The target was a CopG family ribbon-helix-helix protein from Thermoprotei.

Target sequence: MGKKRFGIAIPTELVNELDTLVKDLNMNRSRLVEQAIKEFLCEFKHYLKPHECTGVMLIFDTASSRSSDIIDEFRDIILAYTHHHIEDRCIEIIVLKGSSETIAKLHKKLLGNNCRCRFIPFHLIGHDI

Starting minibinder sequence: NRVRVIYAEEKLSLREALRIAHEAAKRGMLPIILREGEDLVFIVIKPLPGGRYEVYVTQLKRPGQ

Here is the predicted structure of the unmutated complex.
């Protein structure tokens, strides 16, 4: 009984791909979307409590020159950086250490500038080691 | 023998290094930036014919320098 309804507008081709997967996996569309939302939110939940954080920022398909301008603003949290360009695809890989608030600010700025990115905190990676 | 290390005398800003890293990666080089204390070091590994390498090392400017 704790479910709420809301509507969204997304590209038709994306919905077609979603519906194909729903059919192939014999799943419920609402459940698949719920799972996708859970996965996305899980990435950002660690930002809700201020703490010192170390992790990896991955930035995909950085055709935009503006990722460099954004990254430059966050010099103080960079431990390491590299860039790979393979065929038509590229990835920037940044090891970060700083406050969770500062890392979240970087993450939000990249997302807001249409940079596809993910942040993986080390405590989630090495949780059971 | 197979690796030649080249140290640049002039420092780069982080912004300049990031732009160079982008171009270097397109050209098959490996750009790396590493934190060393409060400083950042920019490294570009350039493969050469015959399994040789040149490694360029540059210190980066601190903000406001």
């Amino acid at each position: 009984m704790g479910k709420k309804r809301f509507g969204i507008a997304i590209p038709t081709e994306l919905v077609n791909e979603l519906d194909t997967l729903v059919k192939d996996l014999n799943m419920n569309r609402s459940r698949l979307v719920e799972q996708a939302i859970k996965e996305f939110l899980c990435e950002f939940k660690h930002y809700l409590k201020p703490h010192e954080c170390t992790g990896v920022m991955l930035i995909f398909d950085t055709a935009s020159s503006r990722s460099s301008d954004i990254i430059d603003e966050f010099r103080d949290i960079i431990l390491a950086y590299t860039h790979h360009h393979i065929e038509d695809r590229c990835i920037e890989i940044i090891v970060l250490k700083g406050s969770s608030e500062t890392i979240a600010k970087l993450h939000k700025k990249l997302l807001g500038n249409n940079c596809r990115c993910r942040f993986i905190p080390f405590h989630l990676i090495g949780h059971d080691i | 023998n197979r690796v030649r290390v080249i140290y640049a005398e002039e420092k780069l800003s982080l912004r300049e290094a990031l732009r160079i890293a982008h171009e270097a990666a397109k050209r098959g080089m490996l750009p790396i930036i590493l934190r060393e204390g409060e400083d950042l070091v920019f490294i570009v590994i350039k493969p050469l014919p015959g399994g040789r390498y040149e490694v360029y090392v540059t210190q980066l400017k601190r903000p406001g320098q």

All structures and binding outcomes described here were computed, and none was measured.

The first trial, A21L in the binder's first helix, lowered predicted affinity. Ala21 had only grazed the target's Tyr81 and His83, and with leucine no reliable complex could be modelled. The larger side chain may have lacked room there.

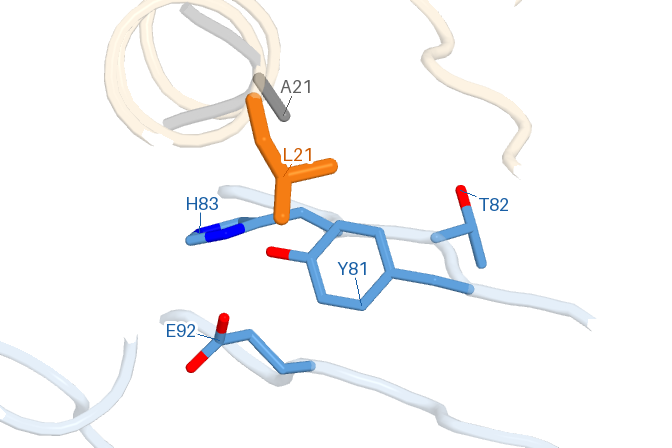
A21L overlaid on the earlier pose near target Tyr81, Thr82, His83 and Glu92, with the old side chain gray, the new one orange and target residues blue. Each close-up shows one of several predicted models, with close polar atoms joined by dashes; the description keeps to bonds found in a majority of the models.

The loop substitution R62Y left predicted affinity essentially unchanged. Tyrosine rested against the target's Arg75, which Arg62 had only brushed, but this brought no evident benefit and the parent sequence was retained.

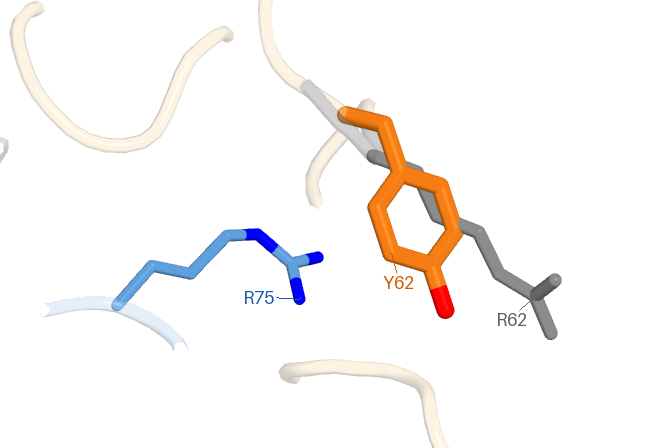
R62Y beside target Arg75.

With A25S in the first helix and E38D in a loop, the binder was predicted to bind more tightly. Ser25 kept alanine's contact with the target's His83, added a hydrogen bond to it and reached His84, while Asp38 preserved the backbone hydrogen bond that Glu38 had made to the target's Arg75. A small hydroxyl group plausibly suits these histidines, but neither substitution was tested alone. Both entered the parent sequence.

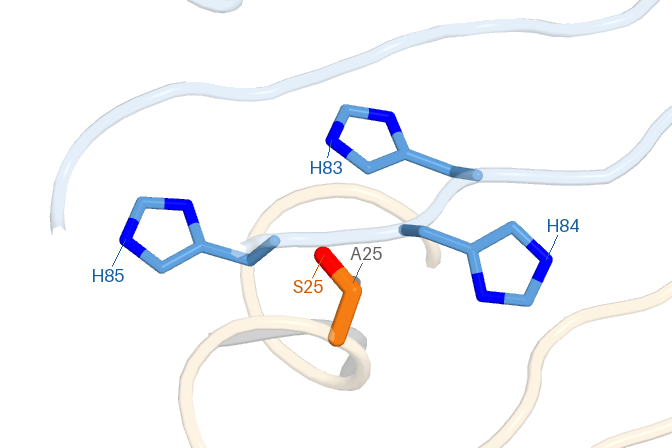
A25S beside target His83, His84 and His85.

A21N produced a large predicted loss. Unlike alanine, Asn21 lay firmly against the target's Tyr81 and hydrogen-bonded to the backbone of His83, as Ser25 now did too. However, the binder's Ser25 lost contact with His84 and its Pro31 with His83. As with leucine, extra bulk may have disturbed the surrounding fit.

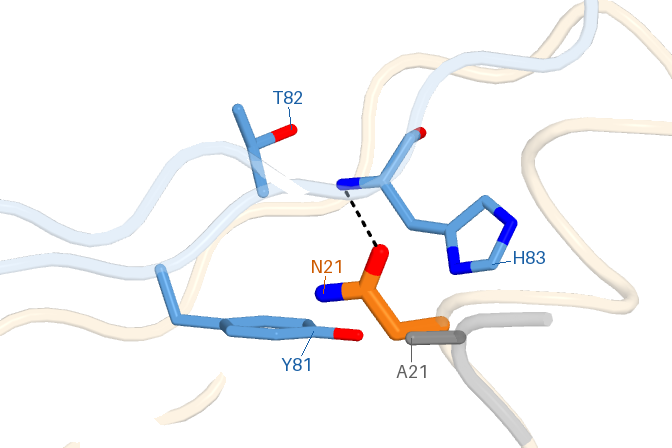
A21N beside target Tyr81, Thr82 and His83.

Predicted affinity fell sharply with R35L, in the binder's second strand. Arg35 had hydrogen-bonded to the target backbone at Arg75 and Ile78, despite the nearby positive charge of Arg75, and had lain against Leu79 while pairing with it backbone to backbone. Leu35 held no lasting contact, and the binder adopted another pose. Leucine has no side-chain hydrogen-bond donors, which probably cost the binder an anchor.

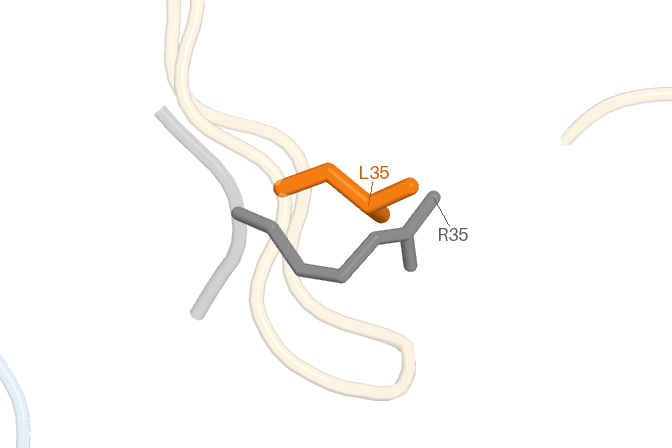
R35L, with the earlier binder overlaid on the new pose and no target residue close enough to draw.

The next trial combined A21V in the first helix with P31E in the second strand and was predicted to bind far worse. Pro31 had made a backbone hydrogen bond to the target's Thr82 and rested on His83, close to Ala21. The variant had no dependable placement. Crowding by valine or a charge replacing the proline ring could each have been responsible.

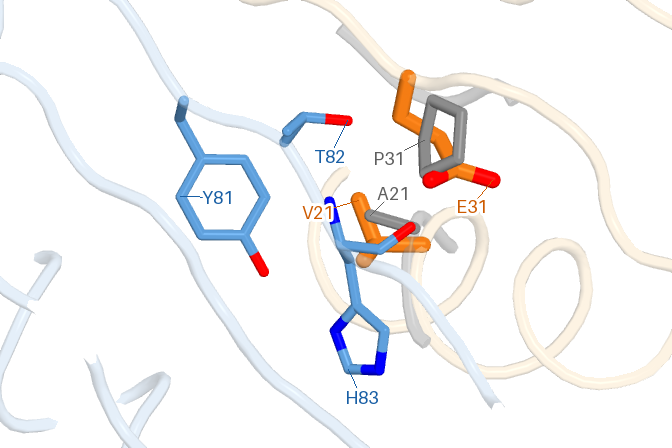
P31E and A21V overlaid on the earlier pose near target Tyr81, Thr82 and His83.

With I33D, also in the second strand, the modelled interface deteriorated severely. Ile33 had paired with the backbone of the target's Tyr81 and packed against that residue, whereas the aspartate variant could not be placed reliably. A charged residue that favors strands only weakly was probably a poor substitute in this hydrophobic contact.

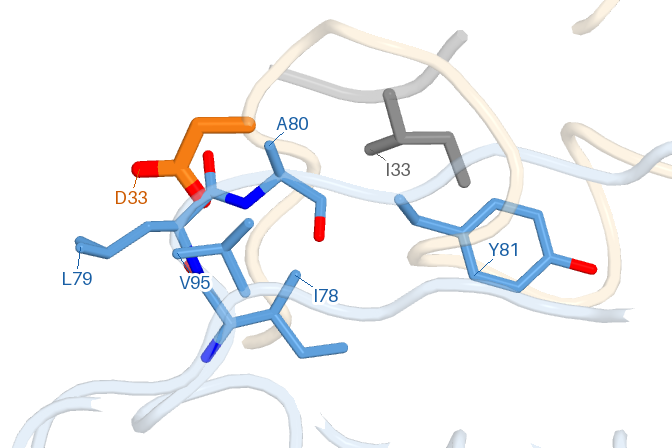
I33D overlaid on the earlier pose near target Ile78, Leu79, Ala80, Tyr81 and Val95.

A large predicted loss followed the loop substitution K61I. Lys61 had hydrogen-bonded to the target's Arg75 through its backbone, and with isoleucine the binding arrangement became uncertain. Because that bond did not involve the lysine side chain, the contacts did not explain the loss.

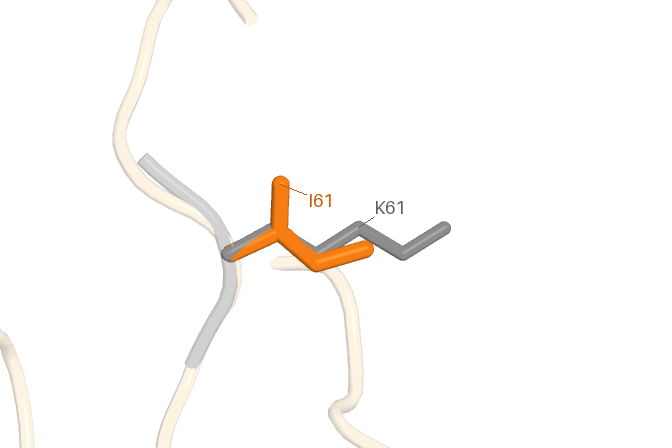
K61I overlaid on the earlier pose, with no target residue close enough to draw.

The R35V variant was predicted to bind more weakly. The pose shifted, and Val35 kept none of arginine's contacts with the target's Arg75, Ile78 and Leu79. Valine favors strands, but that apparently could not replace a long, hydrogen-bonding side chain.

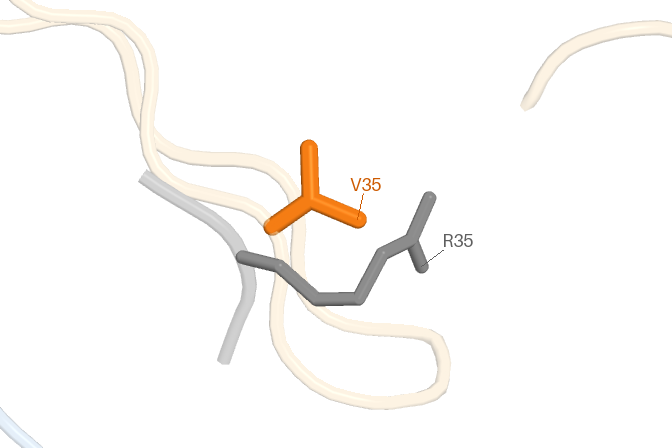
R35V, with the earlier binder overlaid on the new pose and no target residue close enough to draw.

L30V, in the second strand, made no appreciable difference to predicted affinity and was not carried forward. Leucine and valine both only skimmed the target's Thr82 and His84, suggesting that this side chain contributed little.

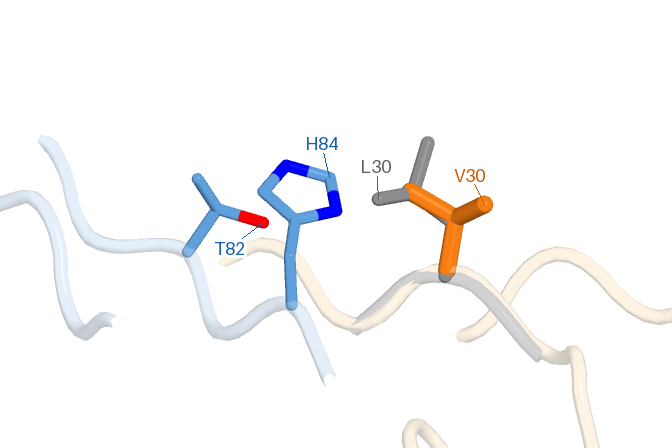
L30V beside target Thr82 and His84.

Together, R35Y and R62F were predicted to bind much more weakly. No trustworthy complex emerged to replace the hydrogen bonds of Arg35 or the faint contact of Arg62 with the target's Arg75. Earlier trials made position 35 the likelier cause, since position 62 had tolerated an aromatic ring, but this trial did not separate them.

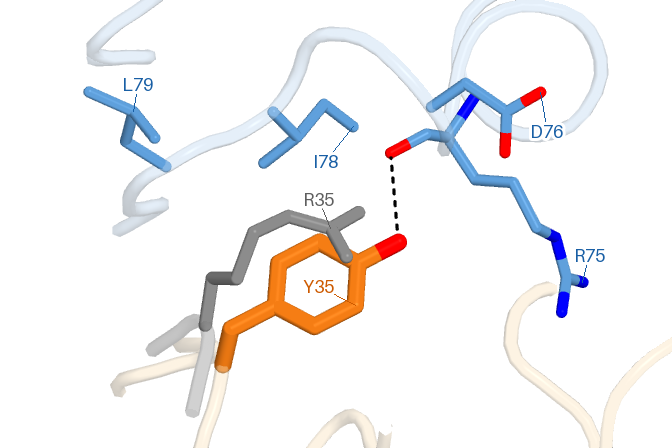
R35Y beside target Arg75, Asp76, Ile78 and Leu79.

Predicted affinity fell with L34I, in the second strand. Leu34 had packed against the target's Ala80, whereas Ile34 made only glancing contact with Leu79 and Ala80. Branching closer to the backbone probably left less bulk where it could cover the small alanine.

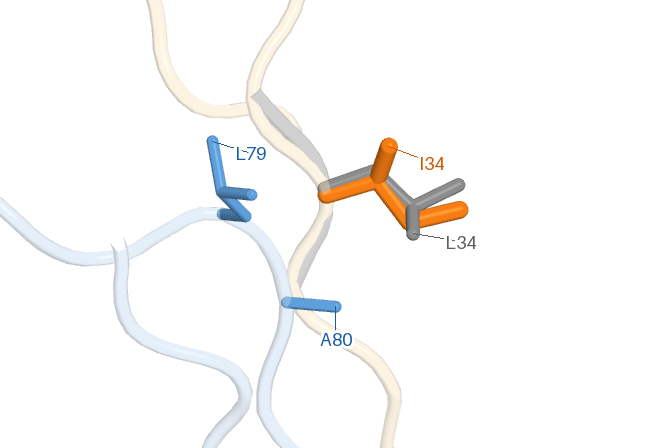
L34I beside target Leu79 and Ala80.

L40R, in the binder's third strand, caused a large predicted loss. Arg40 lay against the target's Arg75, as leucine had, and added a hydrogen bond to its backbone. However, the binder's Arg35 exchanged its bond to the Arg75 backbone for one to that of Asp76, and its Arg15 lost a backbone hydrogen bond to the target's Asp72. The new arginine may have competed with Arg35 in an already positive region.

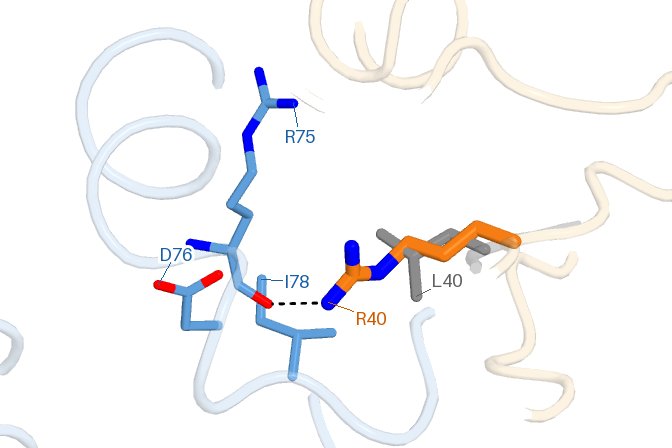
L40R beside target Arg75, Asp76 and Ile78.

Predicted affinity rose with E36K, in the second strand, and this variant became the parent sequence. Neither glutamate nor lysine touched the target consistently, so the contacts did not explain the gain. A longer-range effect of the charge reversal was possible.

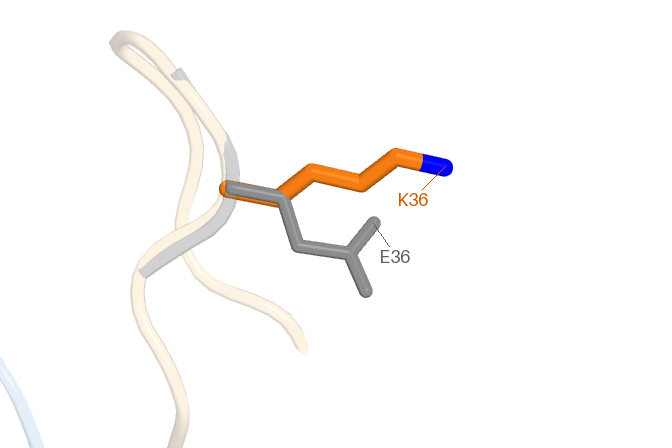
E36K, with no target residue close enough to draw.

The loop substitution K61P also gave a predicted gain and was carried forward. In this parent sequence Lys61 only brushed the target's Arg75, and proline did likewise. Nearby, the binder's Leu60 gained a backbone hydrogen bond to Arg75, and its Arg62 formed a salt bridge with the target's Asp76 while approaching the like-charged Arg75. The binder's Pro63 lost contact with Arg75. Proline may have held the loop in a favorable shape that isoleucine did not support.

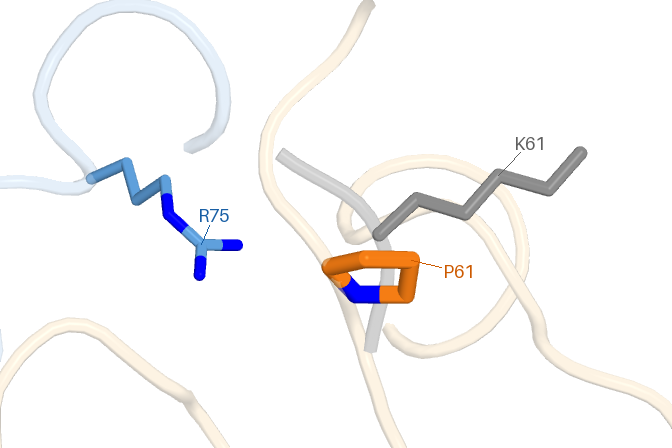
K61P beside target Arg75.

With L60S, in the fourth strand, the binder was predicted to bind worse. Ser60 kept the backbone hydrogen bond to the target's Arg75 and added another through its hydroxyl, while Pro63 regained contact with that arginine and Arg62 moved away from it. In the binder's first helix, however, Arg15 no longer packed against the target's Asp72, and Arg19 lost its salt bridge with Asp69. Removing leucine's bulk may have altered how the binder sat.

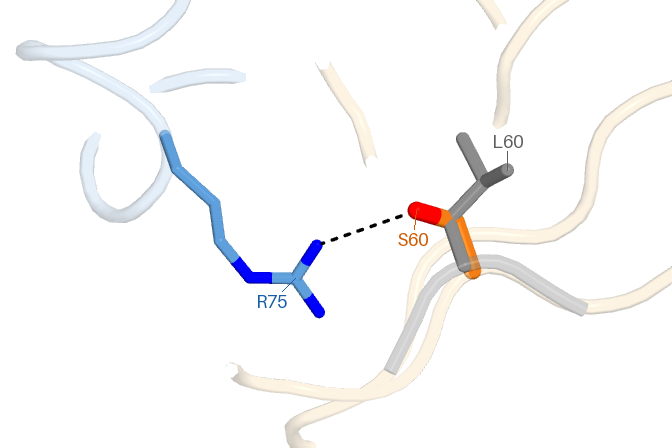
L60S beside target Arg75.

R35F lowered predicted affinity markedly. Arg35 had been hydrogen-bonding to the target backbone at Arg75 and Ile78, pairing with Leu79 and resting against Asp76 and Leu79. The phenylalanine variant found no reliable placement, consistent with a need for arginine's reach and hydrogen-bond donors.

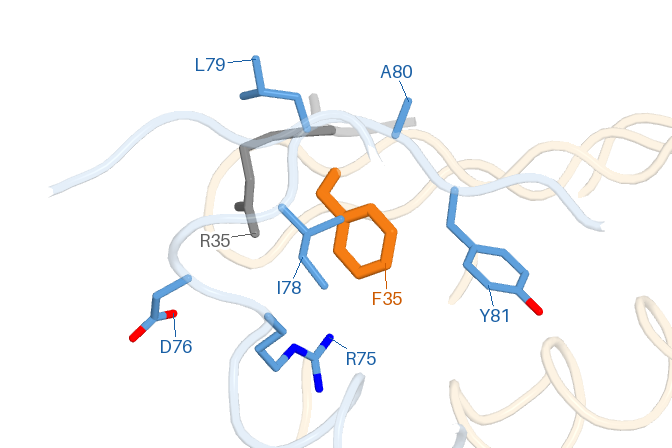
R35F beside target Arg75, Asp76, Ile78, Leu79, Ala80 and Tyr81.

The best design carried A25S, E36K, E38D and K61P. It was predicted to bind far better than the starting design, and its interface was modelled with confidence.

Final sequence: NRVRVIYAEEKLSLREALRIAHEASKRGMLPIILRKGDDLVFIVIKPLPGGRYEVYVTQLPRPGQ

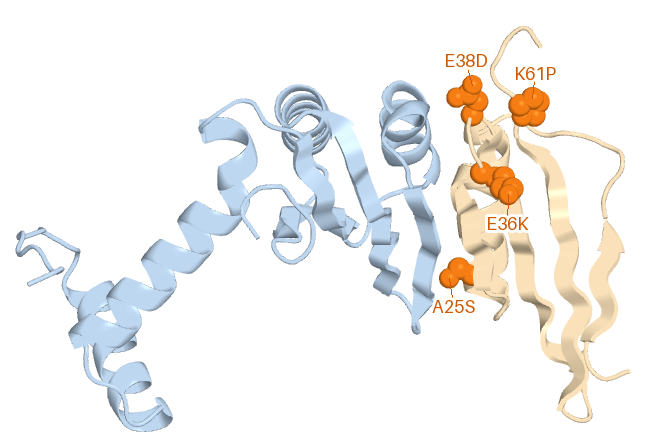
The final complex, with the target pale blue, the binder pale orange and the side chains that differ from the start as orange spheres.

Overall, the predictions favored a binder that paired its second strand with the target strand from Leu79 to Thr82. Arginine at binder position 35, bonding to the target backbone at Arg75 and Ile78, fared better than every replacement tried. Hydrophobic Ile33 against the target's Tyr81 and Leu34 against Ala80 were also preferred, and Pro31 lay against His83, although it was never changed alone.

In the binder's first helix, Leu14 and Leu18 covered the target from Ser68 to Arg75, and Arg15 and Arg19 supplied positive charge for Asp69 and Asp72. His22 and Lys26 met the target's His83 and His85. None of these helix residues was varied. The predictions favored a small alanine at position 21 and, together with Asp38, a serine at position 25, which in the final model bonded to the His85 backbone. Around the target's Arg75 they favored leucines at binder positions 40 and 60 and proline at 61, with lysine at 36 outside the direct contacts.

The predictions disfavored larger residues at binder position 21, an acid at 33, isoleucine at 34 or 61, aliphatic or aromatic replacements at 35 and arginine at 40. An added hydrogen bond brought no predicted gain when established contacts elsewhere were lost with it.